Client: My target is the bacterial toxin HigB-2: MEFIETPTFTCMITALLADDEYLGLQTVLVQDPSCGDVIKNGGGIRKMRYAAQGRGKSGGIRVIYYWIKDEHQIYTLVAYPKARKDTLSDREVAILREFVKEL

My starting nanobody is: EVQVVESGGGLVQPGGSLRLSCAASGFSFSTSLYIIGWYRQAPGNQHERVAIIALGDRIKYPDSVKGRFTISRDNAKNTGYLQMNSLKSEDTAVYYCATLVLDPNFRGGYYWGQGTQVTVSS

Folding the sequences together gives this model.
């Protein structure tokens, strides 16, 4: 499995997770790349929840990713805390759909 | 605030070369989700995409320019490039740089430059 991080994702995930916590996230995705829910009208992008640590009820983050099964690739697009954004807007989904359209 | 500005157009003879530049400002190639593309429009025609760098550095060209045009970028300079070789009269058009951007604050969208004229004429 090859992980392809966008610069935006790298910026976001570095601010959200320690290195060992990020390895845990990658392990979840390697074990089950389909674990995230397919986003309606997202062109195949998925949203997963990851609870990185004991931060209590404000814990989880959301990871938006695109899985190319035949190429064994996961594109990690963006990450954000659930507490600050739970649902992507229709505009944000449309933008992300355009990003993966050429994959 | 996001702007893209094309440069490098001009008049060239058939068989010649030009290099277009696309200077981006208002976002950083190093911290933003982005794709960059070059489009052209001749009078009386629809826009045609002539090159794109998609996610994962996936590069695509239509058959009309494949082998003659090369898209590239320099993230440190926030600049994209289009190298155009073996130019033909049918390449005469206004060339536009366009980018799709999403920054870490979920700001972005499509941004187009004003275009640069390329004329291939003997």
């Amino acid at each position: 499995m090859e992980f392809i991080e966008t610069p935006t994702f790298t910026c976001m995930i570095t601010a959200l997770l320690a290195d060992d916590e990020y390895l845990g996230l990658q392990t979840v995705l390697v074990q089950d790349p389909s674990c995230g829910d397919v986003i309606k009208n997202g062109g195949g992008i998925r949203k997963m929840r990851y609870a990185a640590q004991g931060r209590g009820k404000s814990g989880g983050i959301r990871v938006i990713y695109y899985w190319i099964k035949d190429e064994h690739q996961i594109y990690t697009l963006v990450a954000y805390p659930k507490a600050r954004k739970d649902t992507l807007s229709d505009r944000e989904v449309a933008i992300l759909r355009e990003f993966v359209k050429e994959l | 605030e996001v702007q893209v500005v094309e440069s490098g157009g001009g008049l060239v003879q058939p068989g010649g070369s030009l290099r277009l530049s696309c200077a981006a400002s208002g976002f950083s190639f190093s911290t933003s989700l982005y794709i960059i593309g070059w489009y052209r429009q001749a009078p009386g025609n629809q826009h045609e995409r002539v090159a794109i760098i998609a996610l994962g550095d996936r590069i695509k060209y239509p058959d009309s320019v494949k082998g003659r045009f090369t898209i590239s970028r320099d993230n440190a300079k926030n600049t994209g490039y289009l190298q155009m070789n073996s130019l033909k009269s049918e390449d005469t058009a206004v060339y536009y740089c366009a980018t799709l951007v999403l920054d870490p604050n979920f700001r972005g969208g499509y941004y187009w430059g004003q275009g640069t004229q390329v004329t291939v004429s003997s």

Where does it sit?

Consultant: It is modelled against helices and strands bearing hydrophobic target residues such as M12, V78, I95, L96 and F99, with polar T8, R91, E98 and E102 alongside. Numbering is sequential along each chain, without an antibody scheme. All structures and outcomes here are predictions, with no measurements behind them.

Client: Binder L55 contacts target Y75, F99 and L103, G56 makes little contact, and R58 bonds to target E71, Q73 and Y75. Does the CDR2 mutant L55W, G56N, R58G favour or disfavour binding?

Consultant: Neither, by prediction, so the parent sequence, our best so far, stays. The tryptophan lies across target I4 to P7 and Y75, perhaps offsetting the arginine's lost salt bridge and hydrogen bonds.

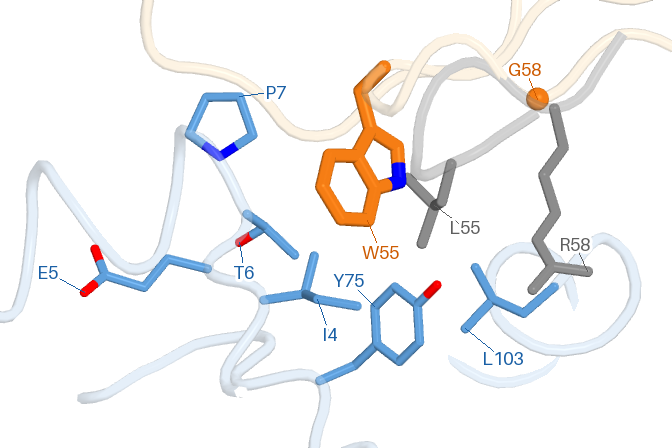
L55W and R58G near target I4 to P7 and Y75, overlaid on the new pose, with old side chains gray, new ones orange and target residues blue. Dashes in these pictures mark polar contacts in a single prediction; a bond that most other predictions lack is treated as absent in the text.

Client: In CDR3, L102 rests on target I95, L96 and F99, and F106 on target M12, V78, Y80, K85, L88 and E92. Is L102R with F106M a weaker or stronger partner?

Consultant: Much weaker, the predictions suggest. No reliable pose emerges; burying a charge among hydrophobic residues is a plausible cause.

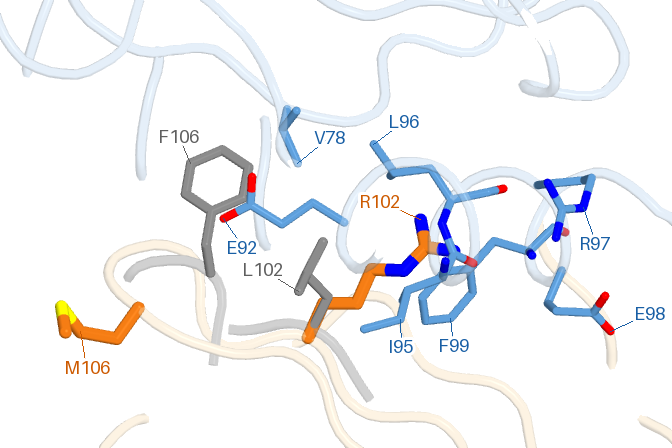
L102R and F106M on the parent pose, near target V78, L96 and F99.

Client: In CDR1, L33 touches target T6 and F99, while CDR3's D103 and G109 only graze the surface. I need to match the parent sequence at least. Does L33Y, D103N, G109E clear that bar?

Consultant: No, it is predicted to fall far short. Its placement is uncertain, so crowding by tyrosine or glutamate is only a guess.

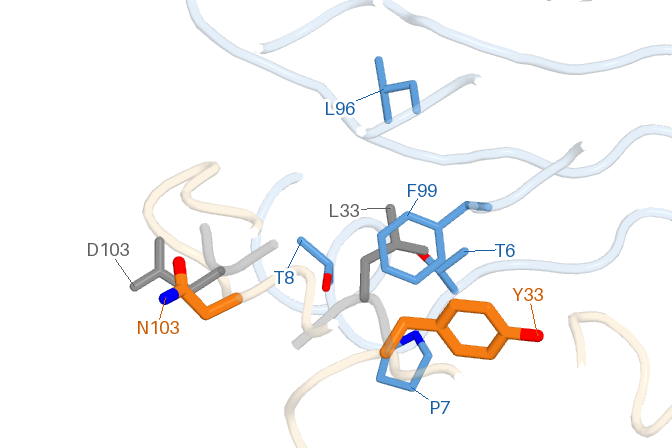
L33Y and D103N near target T6, T8 and F99.

Client: Binder L33 and L102 share target F99, and R58 pairs with target E71. Which way do L33I, R58G and L102D shift affinity?

Consultant: Sharply downward in the predictions, with no dependable pose. Since an earlier mutant tolerates R58G, I suspect the aspartate, whose charge suits a hydrophobic patch poorly.

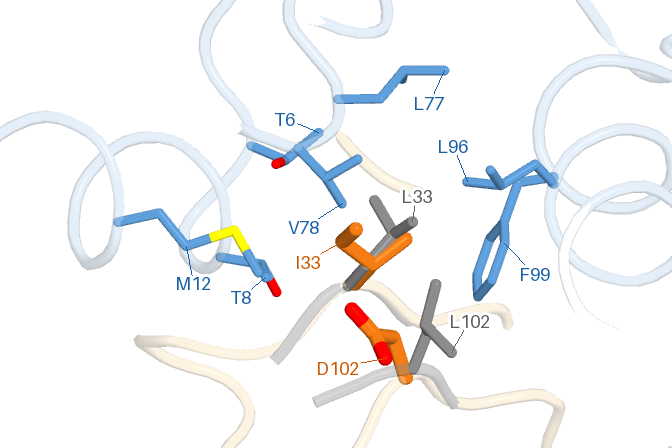
L33I and L102D on the parent pose, near target T8, L96 and F99.

Client: Binder Y34 skims target F99, while Y110 lies against target E98 and hydrogen-bonds to it. Do Y34V and Y110N favour binding?

Consultant: They are predicted to favour it, and both enter the parent sequence. N110 makes no lasting contact and V34 stays marginal, but binder L33 gains packing on target T8 and L77, and L55 trades target L103 for T6. Valine may let CDR1 settle differently, though neither mutation is isolated.

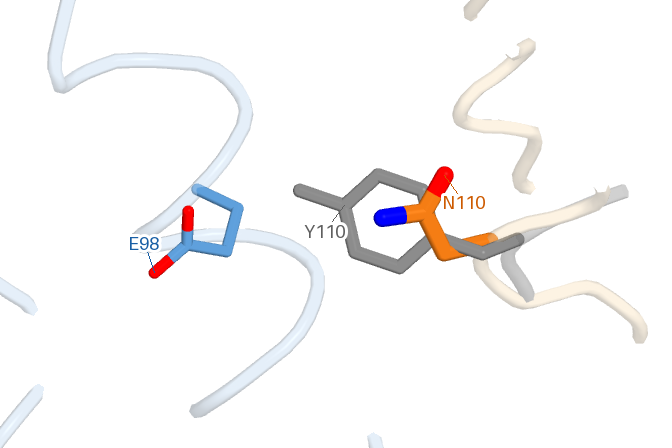
Y110N beside target E98.

Client: Binder S32 brushes target P7 and T8, L33 contacts target T6, T8, L77 and F99, and F106 covers the patch around target V78. Is S32D, L33M, F106L weaker or stronger?

Consultant: Stronger, as modelled, and all three carry forward. M33 keeps the same partners, while L106 retains target M12, V78, K85 and E92 but drops Y80 and L88. Binder P104 gains target C11 and L55 regains target L103, so a better overall fit may outweigh binder T31's lost hydrogen bond.

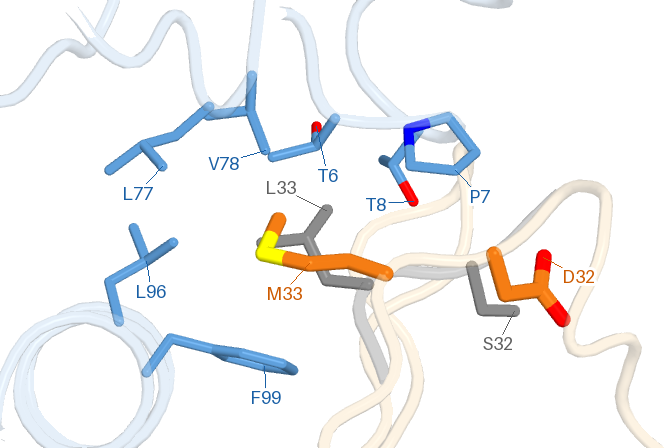
S32D and L33M near target T8, L77 and F99.

Client: Binder T31 and D103 graze target T8, and V101 grazes target I95 and F99. Does T31I, V101Y, D103E at least equal the parent sequence?

Consultant: No, its predicted binding falls well short. All three remain peripheral, and binder I52 loses target E102. These contacts hardly explain so large a drop.

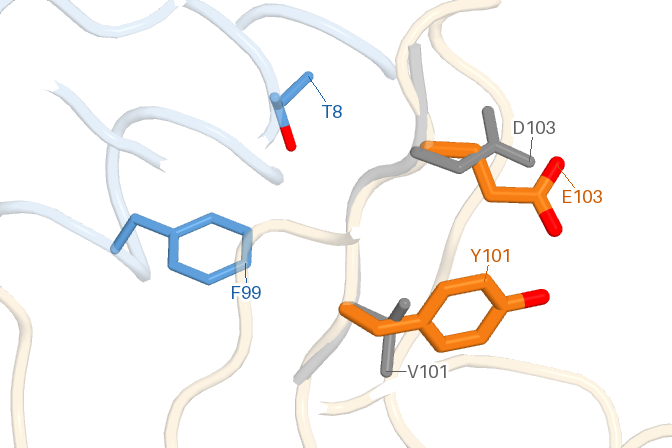
V101Y and D103E near target T8 and F99.

Client: Binder L100 leans on target E98 and F99, L106 on the target's V78 patch, and G108's backbone bonds to target R91. Where do L100H, L106Q and G108L move affinity?

Consultant: Far downward, by prediction, and the pose is unresolved. Making two leucines polar may spoil packing, and replacing glycine may strain the loop.

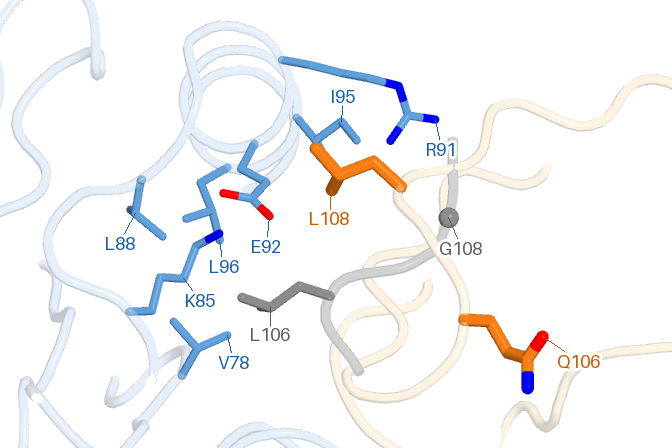
L106Q and G108L on the parent pose, near target V78, R91 and E92.

Client: Binder M33 contacts target T6, T8, L77 and F99, I35 meets target F99, and G108 holds target R91. Do M33S, I35M and G108Y help binding?

Consultant: They are computed to disfavour it heavily. Serine adds hydrogen bonds to target T8 but packs only against F99, methionine reaches target E102 and L103, and tyrosine keeps the backbone bond. Lost packing, plus binder R58's lost salt bridge, may outweigh those gains.

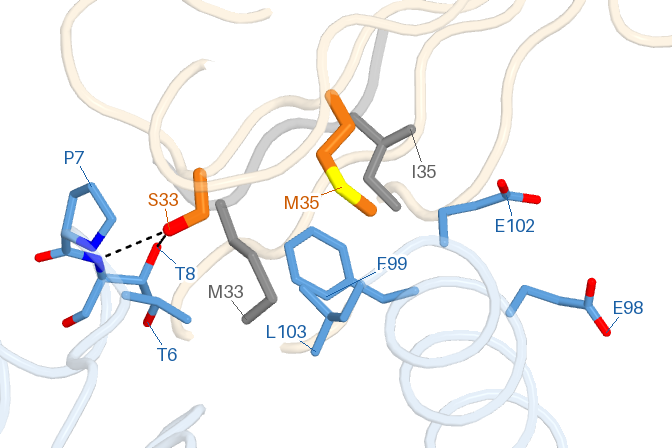
M33S and I35M near target T8, F99 and E102.

Client: Binder A54 touches target E102, G56 skims target Y75, and L100 spans target E98 and F99. Is A54L, G56V, L100T a weaker or stronger partner?

Consultant: Far weaker, it appears from the predictions. L54 keeps target E102 and V56 reaches target I4, but T100 loses target E98. Binder I52, L55 and R58 each lose a contact, so added bulk may displace CDR2.

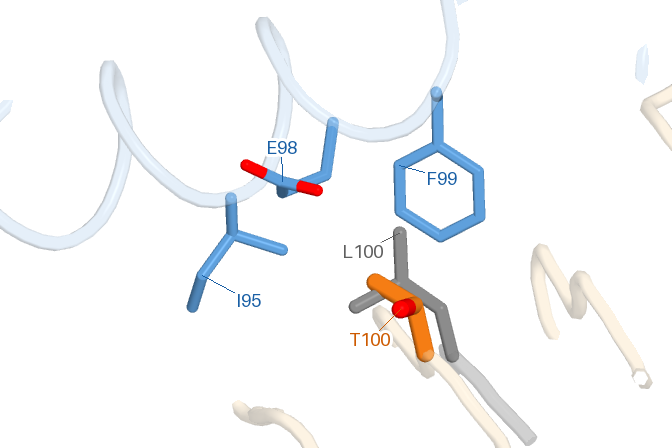
L100T near target I95, E98 and F99.

Client: Binder M33 and L102 both pack against target F99 and make backbone hydrogen bonds to target T8. Does M33N with L102H meet my bar?

Consultant: No, it is expected to miss widely. No trustworthy pose forms, possibly because both replacements bring polar groups to a hydrophobic surface.

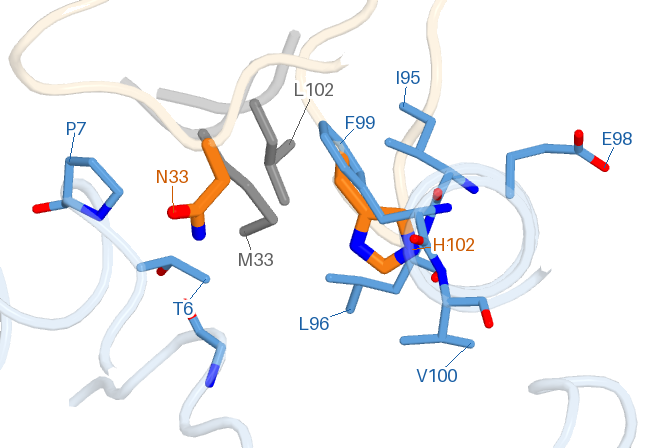
M33N and L102H on the parent pose, near target L77, L96 and F99.

Client: Take those same two residues on target F99, plus binder R107, which has no steady partner. Which way do M33L, L102W and R107S send affinity?

Consultant: Predicted affinity drops steeply, without a settled pose. Leucine serves at binder position 33 in earlier parent sequences, so an oversized tryptophan is my main suspect.

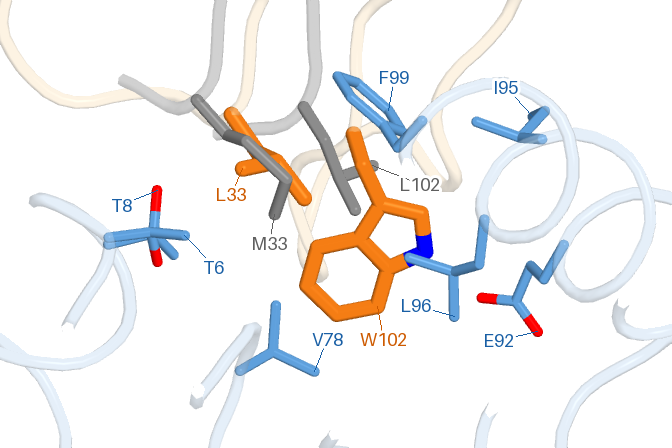
M33L and L102W near target I95, L96 and F99.

Client: Binder S30 brushes target P7, N105 brushes target R84, and L106 contacts target M12, V78, K85 and E92. Do S30N, N105H and L106K favour binding?

Consultant: They strongly disfavour it in the predictions. The pose is unclear, but lysine may sit badly beside the target's hydrophobic V78 and positive K85.

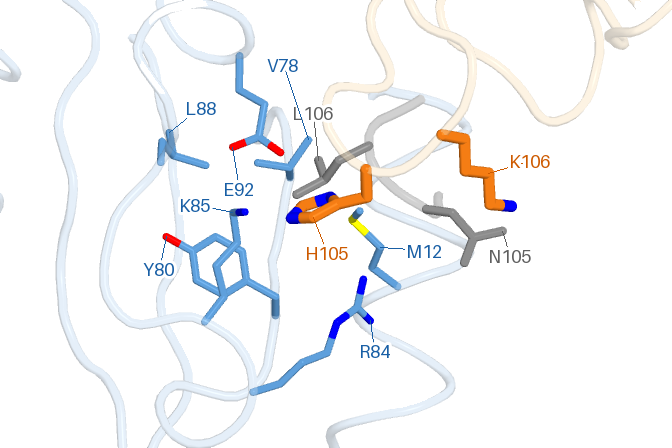
N105H and L106K on the parent pose, near target V78, R84 and K85.

Client: Binder L55 touches target T6, Y75, F99 and L103, L102 sits on target I95, L96 and F99, and G108 bonds to target R91. Is L55Q, L102G, G108R weaker or stronger?

Consultant: Much weaker, as computed, with no convincing placement. Glycine removes a central hydrophobic side chain, which seems costly, though the other mutations may contribute.

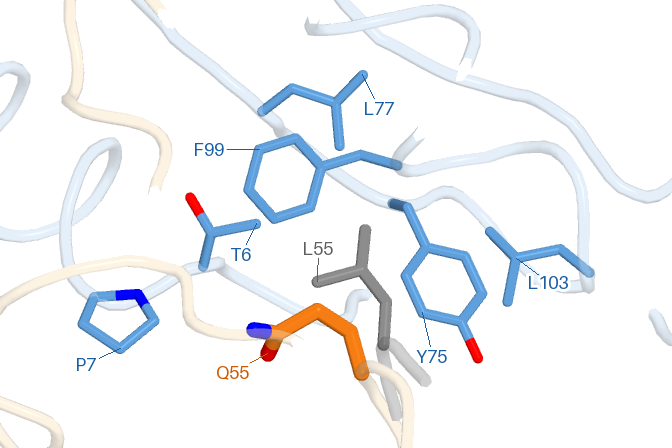
L55Q on the parent pose, near target Y75, F99 and L103.

Client: Binder M33 contacts target T6, T8, L77 and F99, I35 touches target F99, and N110 lacks a stable partner. Is M33A, I35N, N110Y at least as good as the parent sequence?

Consultant: Yes, it is predicted to surpass it, and becomes the parent sequence. A33 keeps target T6, F99 and the backbone bond to T8, and N35 still meets target F99. Y110 recovers its packing and hydrogen bond with target E98, while R58 gains a bond to target L103's backbone. The tyrosine may help, but an earlier mutant improves while losing it, so credit stays with the combination.

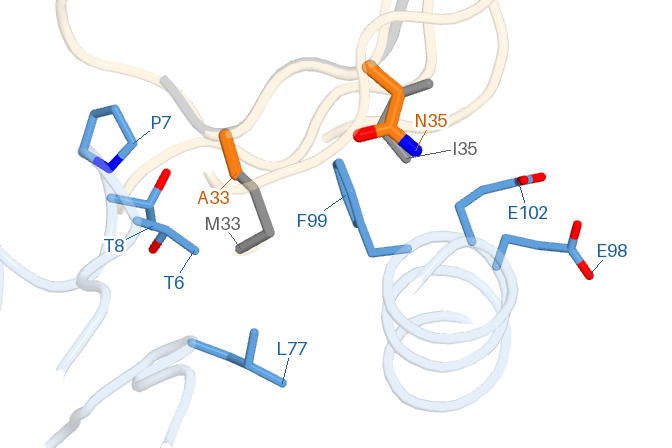
M33A and I35N near target T6, T8 and F99.

Client: Binder D32 grazes target P7 and T8, A33 meets target T6 and F99, and I52 rests on target E102. How do D32Y, A33H and I52N shift affinity?

Consultant: Downward, with a large predicted loss. Y32 gains packing on target T8, but H33 loses target T6 and N52 scarcely reaches target E102. Binder L102 also slips off target I95, suggesting that larger CDR1 residues disturb the neighbouring loop.

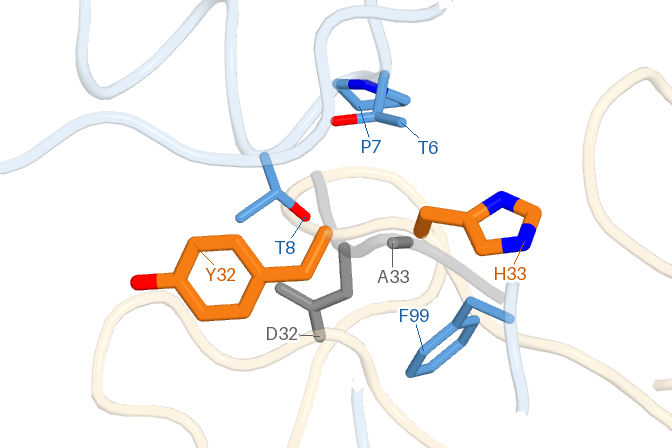
D32Y and A33H near target T6, T8 and F99.

Client: Binder D32 only skims target P7 and T8, as V34 does target F99, and G109 target R91 and I95. Do D32S, V34I and G109L favour or disfavour binding?

Consultant: They are expected to disfavour it greatly, and no reliable pose remains. Such light contacts offer no explanation; perhaps CDR3 needs glycine's flexibility.

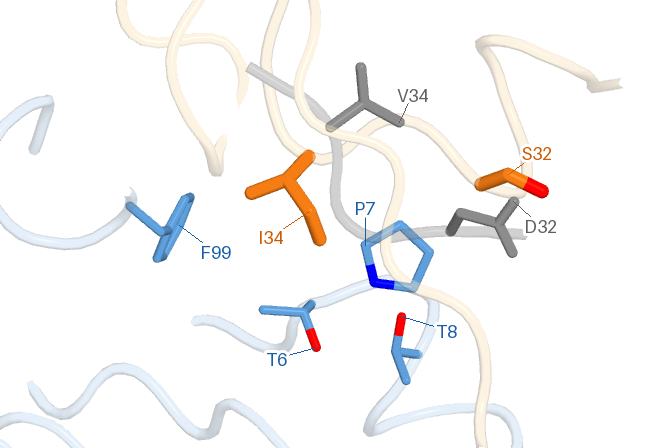
D32S and V34I near target P7, T8 and F99.

Client: With binder D32 at the edge of target P7 and T8, and V101 just reaching target I95 and F99, is D32S with V101T weaker or stronger?

Consultant: Apparently neither: predicted binding is similar, and the parent sequence stays. Both new residues remain peripheral. That tolerance of D32S points towards V34I or G109L as the previous mutant's problem.

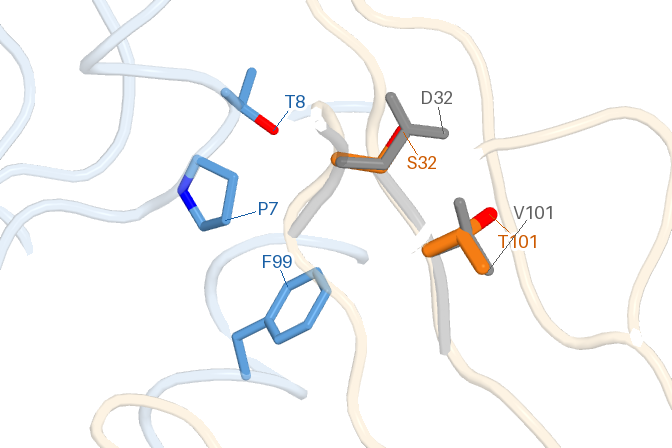
D32S and V101T near target P7, T8 and F99.

Client: Which design comes out best overall?

Consultant: The one carrying S32D, L33A, Y34V, I35N and F106L. It has a confidently modelled interface and is predicted to bind far better than the start: EVQVVESGGGLVQPGGSLRLSCAASGFSFSTDAVNIGWYRQAPGNQHERVAIIALGDRIKYPDSVKGRFTISRDNAKNTGYLQMNSLKSEDTAVYYCATLVLDPNLRGGYYWGQGTQVTVSS

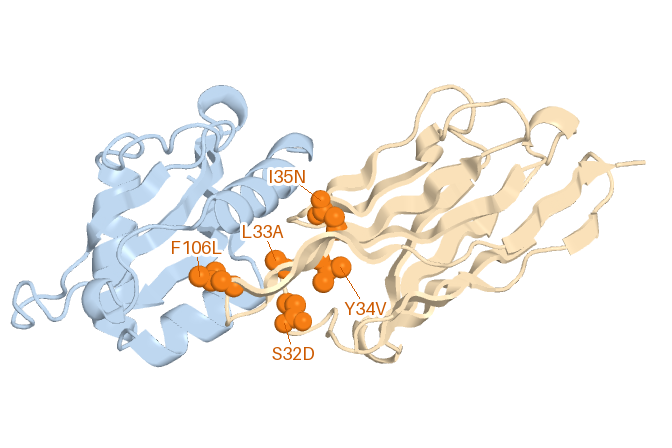
The final complex, with target pale blue, binder pale orange and side chains differing from the start as orange spheres.

Client: What does this target want from a binder?

Consultant: The predictions favour hydrophobic cover for target F99 and its neighbours, supplied by binder L55, L100 and L102. Every mutant replacing L102 fares far worse, whether with a charged, polar, larger or smaller residue, though each carries other mutations. Binder position 106 suits leucine or phenylalanine against target M12 and V78, with P104 packing nearby. Position 33 accepts nonpolar alanine, leucine or methionine, its backbone bonding to target T8.

Around that core, the favoured design pairs binder R49 and K60 with target E102, which binder I52 and A54 also pack against. Binder R58 meets target E71 and Y110 meets target E98, though both appear dispensable in some combinations.

The predictions argue for keeping binder G108 and G109, and against polar residues at 100 or 106 and aromatic or polar ones at 33. Because mutations always come in groups here, each of these preferences is an inference.